Q: The target is a putative integrase/recombinase protein from Candidatus Glomeribacter gigasporarum.

Target sequence: MGNCQVRFLGEGCRATCHLLPDPKARDRYITDAEYHRIRDALLIGADGRPTSSGAMVQCYIDLCYLLYQRTTEVRLLRWDQIEADGIYFKPTKTEASSGAKVRIPITAALQQVLERARQLGPIKSLYVIHTRNGCPYTSHGMSSAWRRACARAGIEDVTLKDIRAKALTDAKRLGYSIEQLRVGAAHTDTQTTRHYIKQREIPVSDVCLSLPLK

Starting binder: QLSDSQIADLYKQLKKLKSIVKSYSKKAVEEAIKKIESEDSFDAVVYKDKKGKNKLALLVRKKNGSYIFYYIN

In silico complex, binder last:
């Protein structure tokens, strides 16, 4: 079914029940300035003192960006997923129908974040991202740390999932094709990838006519 | 083929974790030591088993950048 949109967000036509984008769809792009402000806010609490988890959560959001995988996959990343030829991700049981296997090459940026995480904590863990007790963070615990940092930074309406959208959007702006992004994001089709890209464009017509000649 | 100083460091790391995990298999540690090469790096790590009990493993980073665990319980 073709989508017809009545909103003027560059997406619309009219015909059937698909006249507008889903009003629940997120259109939030985390800017570079916002990303850095949140990263900084993770380290220092509202009382001006260092946070207990900030350095590790910084590693987590950097991995969310650099790996551009789902937040749960990054949160539960184990060291033994890291091989010489890349970091291996497989779809979870709940995501098997929408996710594909992927290997992410280890760049210098990734290696630096992994080494920072390896050096953190009084207790080392099987998990790359871990609490002071060596346990993985819960989804709620990680979201809470994120929300508190966003509040301290004065940044509203951002979620951990928006980091992945930022990464894919930034990669598209750098010239990676939709197919390359689909492969990296472990999507089974390109339409899922396009929904993650938060760039809104009102189409420009390429058709330019002159008056008929006599 | 870890050096004597590397082996001493491994046991020092295990000793630091004794307040969290009181015991480990010395035989398993000795077997792991035979498999770790001198250019590898290693850390003693804590994890929870399926029953929620704290256990130990050695996290080894190989020269080629891969990571492996040796469970020493």

All structures and binding effects here are computed predictions, not measurements.

The first step changes the binder's asparagine 54 to tyrosine. What happens?

A: Asn54, on strand 2, has no steady contact with the target. With tyrosine, predicted binding is stronger, and this design becomes the running best. Tyr54 rests against target Cys135, so the larger side chain probably reaches surface that asparagine leaves uncovered.

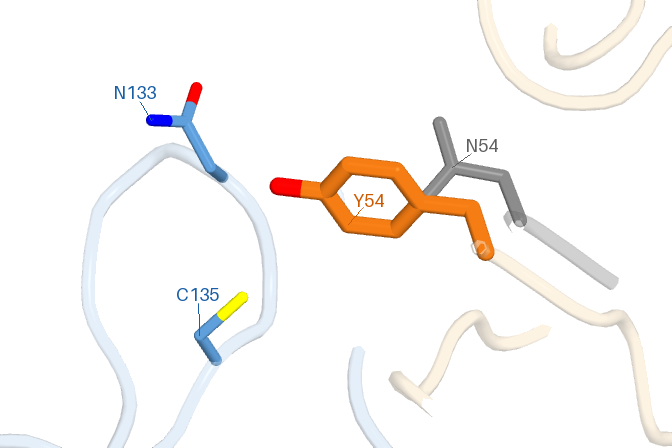
Asparagine 54 to tyrosine, with the old side chain in gray, the new one in orange, and target Asn133 and Cys135 in blue. Dashes in these pictures mark polar contacts in a single prediction; the text follows the consensus of the predictions, so the two can differ.

Q: With Tyr54 in place, what about glutamine 6 to arginine?

A: Gln6 sits in helix 1 without any lasting target contact. The mutation is predicted to be harmful and is dropped. Arg6 makes no steady contact either, while binder Phe69 loses its packing against target Trp79. The effect may be indirect, but its route is unclear.

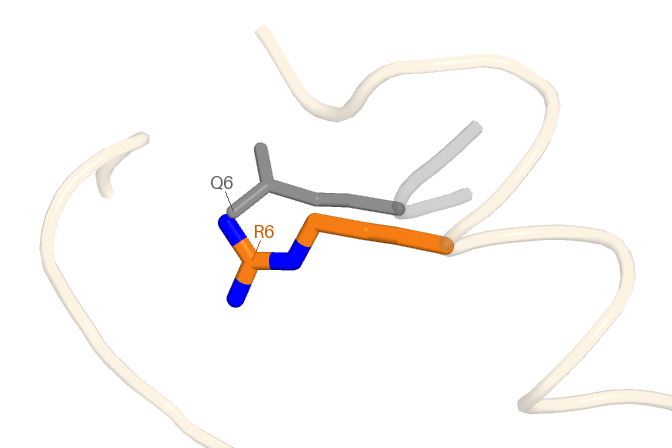
Glutamine 6 to arginine, with no target residue close enough to draw.

Q: How does phenylalanine 69 to lysine fare?

A: Phe69, on strand 3, lies against target Trp79, Asp80 and Leu126. Predicted binding is far weaker with lysine, so phenylalanine stays. No reliable bound arrangement emerges. A flexible, charged chain is probably a poor substitute for a flat ring on this largely hydrophobic patch.

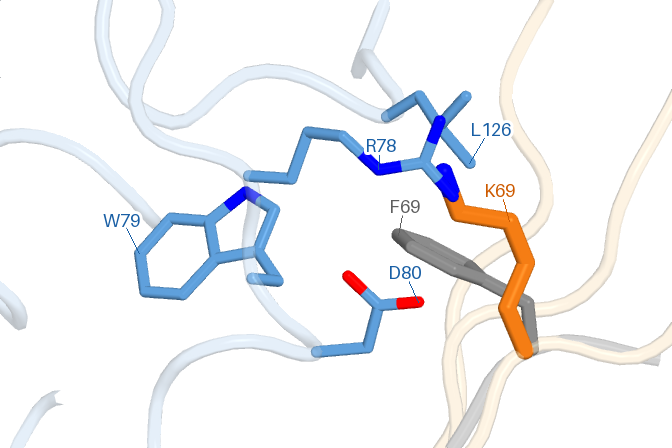
Phenylalanine 69 to lysine, laid onto the earlier design's pose, with target Arg78, Trp79, Asp80 and Leu126.

Q: And lysine 48 to leucine?

A: Lys48, on strand 1, touches target Cys135. The variant underperforms the running best in silico and is set aside. Leu48 only grazes the cysteine, which suggests that lysine's long carbon chain provides reach that the shorter, branched leucine lacks.

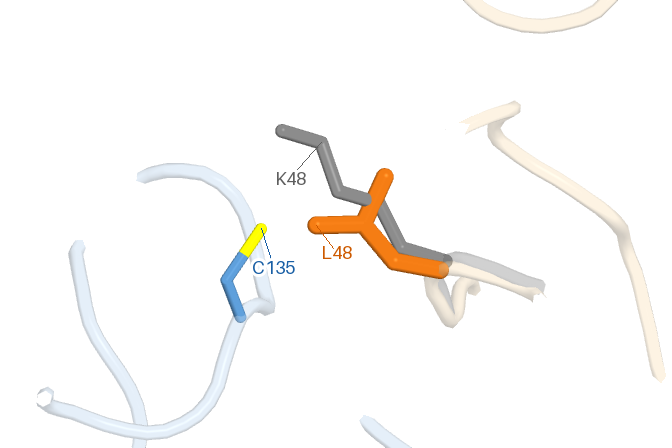
Lysine 48 to leucine, beside target Cys135.

Q: What does phenylalanine 69 to tryptophan do?

A: It replaces the ring that meets target Trp79, Asp80 and Leu126, and it is predicted to be very harmful. Phe69 remains. The variant cannot be placed on the target with confidence. Tryptophan is aromatic too, so the site seems to select for size and shape as well.

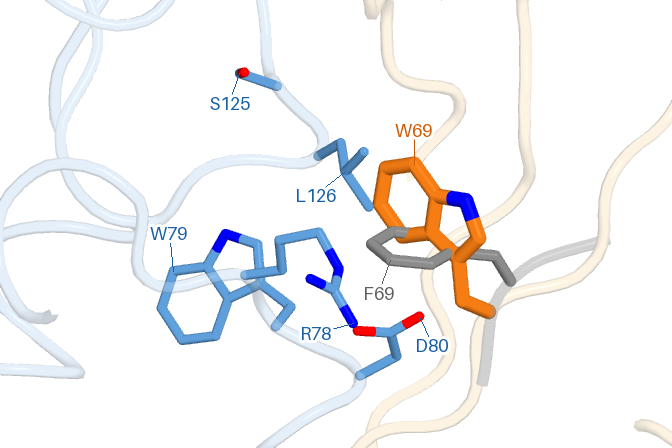
Phenylalanine 69 to tryptophan, among target Arg78, Trp79, Asp80, Ser125 and Leu126.

Q: The next step is leucine 59 to methionine. How does it compare?

A: Leu59, on strand 2, leans on target Trp79. Methionine outperforms it in silico and joins Tyr54 in the running best. Met59 touches the same tryptophan, so no new partner explains the gain. Its flexible, unbranched chain and polarizable sulfur may fit the ring more closely.

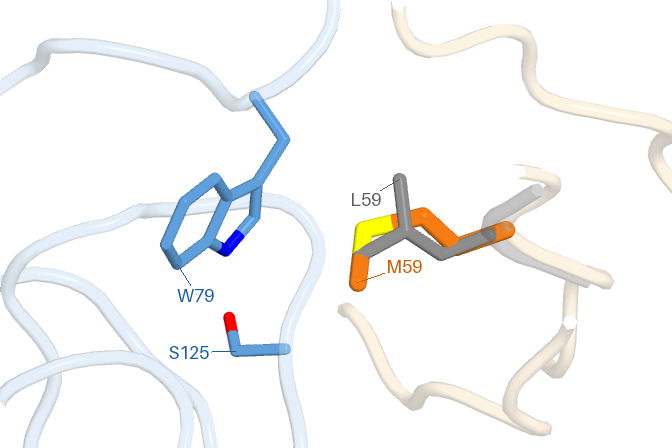
Leucine 59 to methionine, near target Trp79 and Ser125.

Q: What comes of tyrosine 67 to asparagine?

A: Tyr67, on strand 3, contacts target Trp79 and Ile82 and shares a backbone-to-backbone hydrogen bond with the latter. Predicted binding is much weaker, and tyrosine is retained. Asn67 still touches Trp79 and hydrogen-bonds to the backbone of both target residues. Elsewhere, binder Arg61 meets target Arg118, and binder Ser66 parts from target Glu83. The new polar bonds apparently cannot replace the ring's packing and the original backbone pairing.

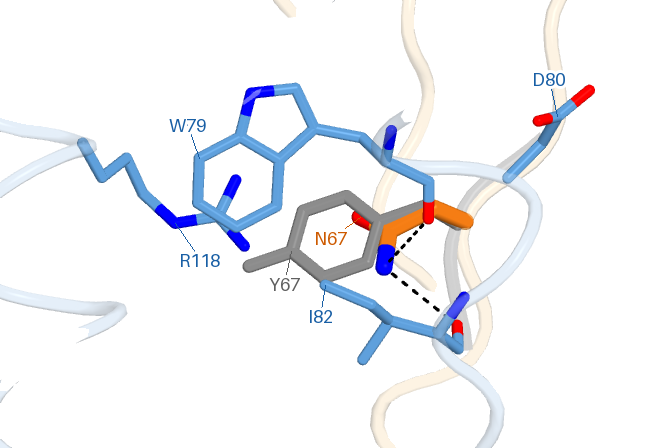
Tyrosine 67 to asparagine, with target Trp79, Asp80, Ile82 and Arg118.

Q: What about phenylalanine 69 to aspartate?

A: In the running best, Phe69 still covers target Trp79, Asp80 and Leu126. Aspartate underperforms by a wide margin in silico and is discarded. No dependable complex is predicted. Likely reasons are lost hydrophobic surface and a negative charge brought close to the target's Asp80.

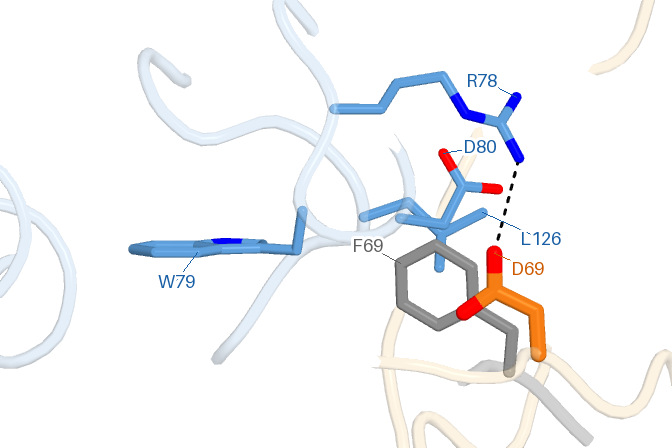
Phenylalanine 69 to aspartate, with target Arg78, Trp79, Asp80 and Leu126.

Q: How does isoleucine 20 to histidine turn out?

A: Ile20 reaches from helix 1 to target Ile123. Histidine makes predicted binding weaker, so the running best stands. His20 keeps the same neighbor, and the contacts alone do not explain the loss. A polar ring may simply be a poorer match for that hydrocarbon side chain.

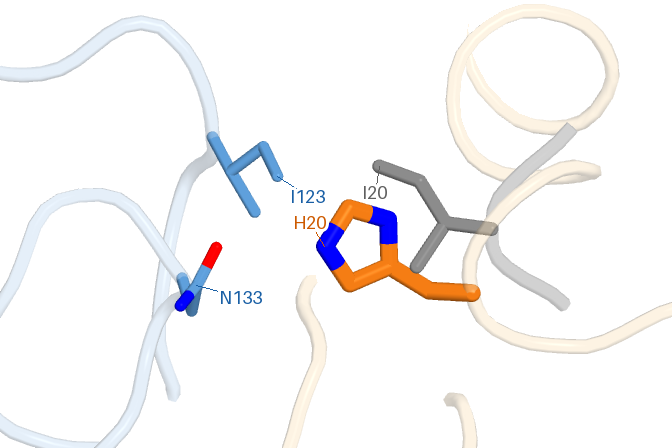
Isoleucine 20 to histidine, near target Ile123 and Asn133.

Q: And methionine 59 to alanine?

A: Met59 is the recently adopted contact with target Trp79. This step is predicted to be severely harmful, and methionine stays. The alanine variant has no convincing placement on the target. A lone methyl group probably leaves a gap beside the tryptophan that either leucine or methionine can fill.

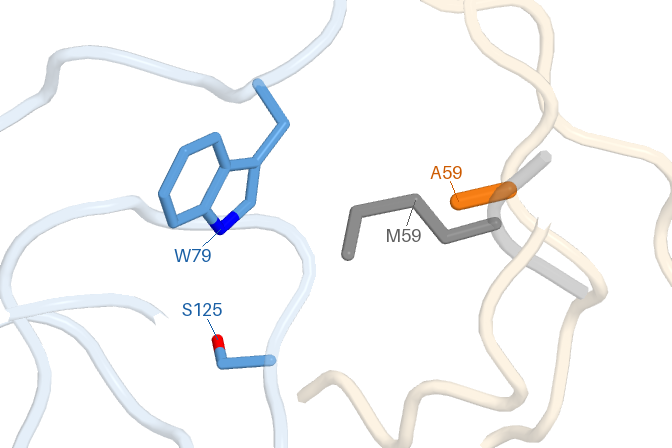
Methionine 59 to alanine, laid onto the earlier design's pose, with target Trp79 and Ser125.

Q: What happens with tyrosine 54 to leucine?

A: In the running best, Tyr54 lies against both Asn133 and Cys135 of the target. Leucine underperforms in silico and is not carried forward. Leu54 only brushes Cys135, suggesting that hydrophobic character without tyrosine's reach does less for this target loop.

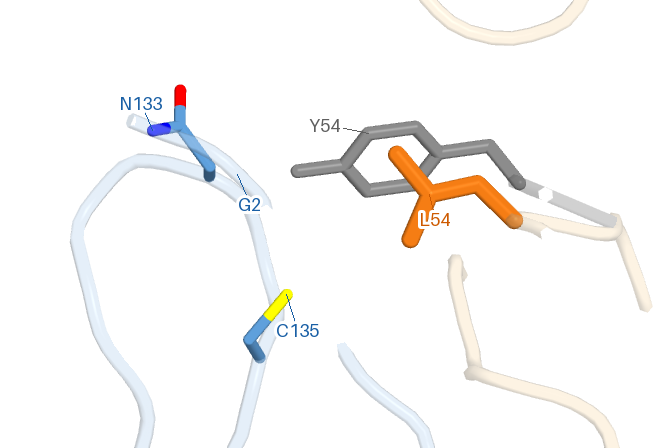
Tyrosine 54 to leucine, with target Gly2, Asn133 and Cys135.

Q: How about valine 46 to tyrosine?

A: Val46, on strand 1, touches target Ile123 and Gly134, and its backbone hydrogen-bonds to those of target Lys124 and Leu126. Predicted binding becomes far weaker, so valine is kept. Tyr46 contacts target Ile123 and Asn133 and bonds to the Asn133 backbone, but the original backbone pairing is gone. Binder Tyr54 also loses target Cys135, and binder Tyr71 loses its hydrogen bond to target Arg78. The bulky ring probably pushes the strand out of position.

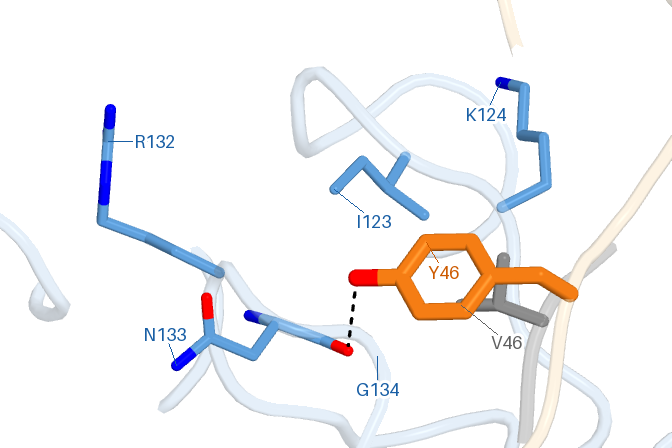
Valine 46 to tyrosine, among target Ile123, Lys124, Arg132, Asn133 and Gly134.

Q: What does valine 45 to tryptophan do next door?

A: Val45, also on strand 1, nestles against target Lys124 and Ser125. The variant greatly underperforms in silico and is dropped. Its bound position is uncertain, but tryptophan likely needs more room than exists where the two backbones run so close together.

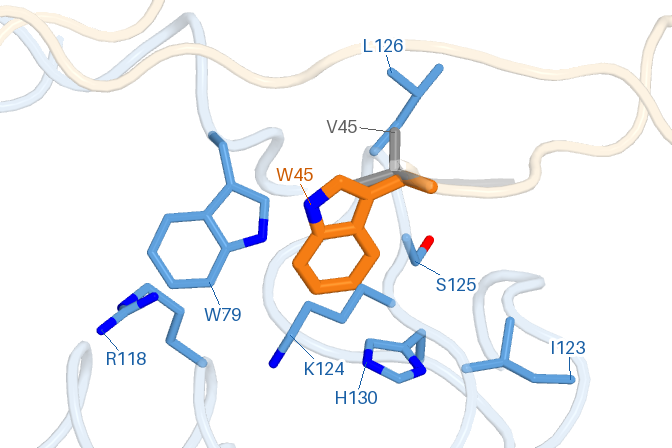
Valine 45 to tryptophan, laid onto the earlier design's pose, with target residues including Trp79, Lys124, Ser125 and Leu126.

Q: And tyrosine 67 to glutamine?

A: Tyr67 still rests on target Trp79 and Ile82, pairing with the latter's backbone. Glutamine is predicted to be highly harmful, leaving the running best unchanged. No trustworthy binding geometry appears. With both amide side chains faring poorly, the broad aromatic surface seems to be what matters.

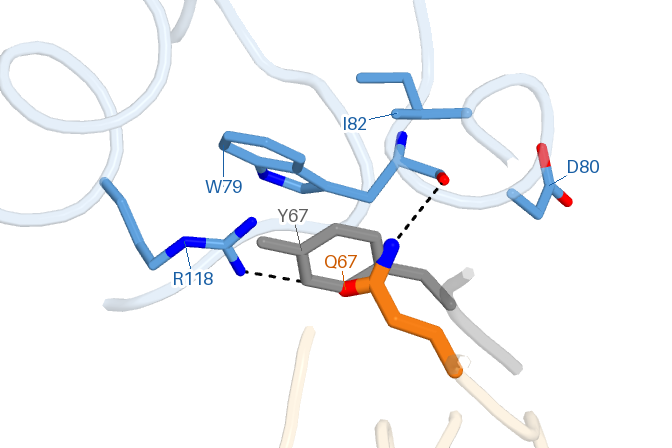
Tyrosine 67 to glutamine, with target Trp79, Asp80, Ile82 and Arg118.

Q: What comes of arginine 61 to lysine?

A: Arg61, on strand 2, holds its positive charge near that of target Arg118. Predicted binding is stronger with lysine, which enters the running best. Lys61 is also positive and still near that arginine, so the contacts leave the gain unexplained. Its smaller charged group may be easier to accommodate there.

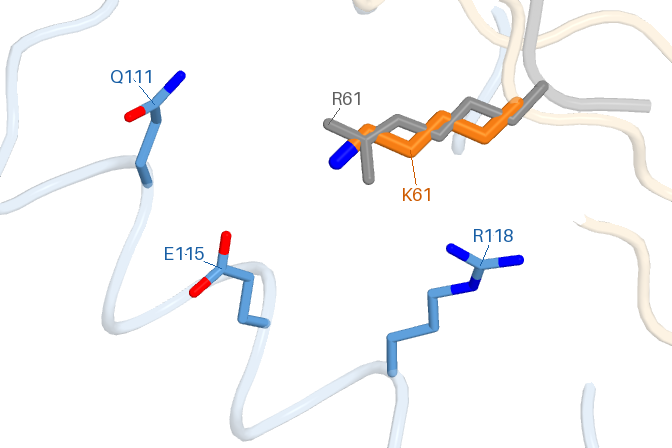
Arginine 61 to lysine, near target Gln111, Glu115 and Arg118.

Q: How does valine 45 to isoleucine compare?

A: Val45 sits against target Lys124 and Ser125, as before. Although isoleucine adds just one carbon, predicted binding is much weaker, and valine stays. Ile45 keeps both contacts and adds target Leu126. However, hydrogen bonds vanish between binder Val46 and target Leu126, binder Tyr54 and the target Asn133 backbone, and binder Tyr71 and target Arg78. Even a little extra bulk seems to wedge the partners apart.

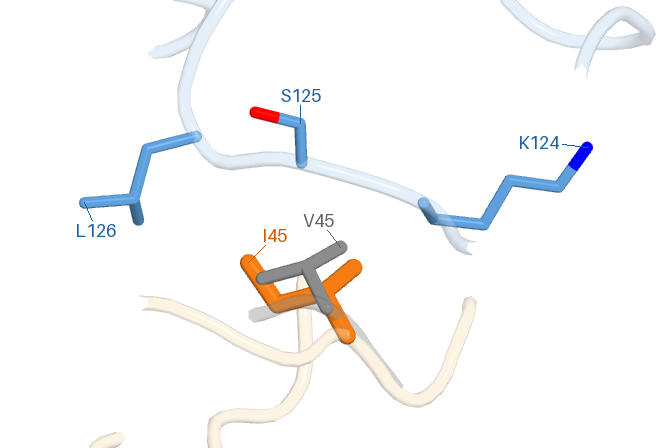
Valine 45 to isoleucine, with target Lys124, Ser125 and Leu126.

Q: Which design is best overall?

A: It combines asparagine 54 to tyrosine, leucine 59 to methionine and arginine 61 to lysine. Its predicted binding is far stronger than the starting binder's, and its interface is modelled with confidence.

Final binder: QLSDSQIADLYKQLKKLKSIVKSYSKKAVEEAIKKIESEDSFDAVVYKDKKGKYKLALMVKKKNGSYIFYYIN

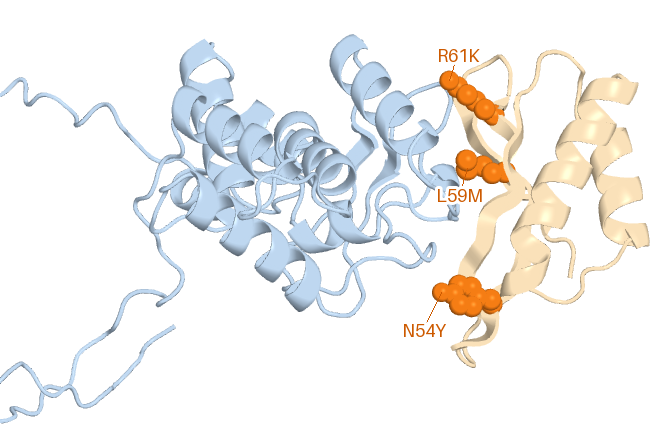
The whole final complex, with the target in pale blue, the binder in pale orange, and side chains that differ from the start as orange spheres.

Q: What does this target want from a binder?

A: The predictions favor well-fitted hydrophobic packing around target Trp79. On the binder, that means phenylalanine at 69, tyrosine at 67 and a long nonpolar side chain at 59, with methionine ahead of leucine. They also favor compact valines at 45 and 46, which appear to let strand 1 pair with the backbone of target Lys124 and Leu126.

Around that core, the modelled preference is for side chains long enough to reach target Cys135, as binder Tyr54 and Lys48 do, and for nonpolar Ile20 against target Ile123. Lysine is preferred to arginine at binder position 61. Binder Ser41 and Asp43 form a hydrogen bond and a salt bridge, respectively, with target Arg118, and binder Tyr71 bonds to target Arg78, though no step tests these directly.

The predictions argue against charge or a larger ring at binder position 69, amides at 67, alanine at 59, and leucine at 48 or 54. They also disfavor histidine at 20 and arginine at 6. Extra bulk at 45 or 46 is strongly disfavored even when it adds a contact, probably because it costs the backbone hydrogen bonds that align the binder with its target.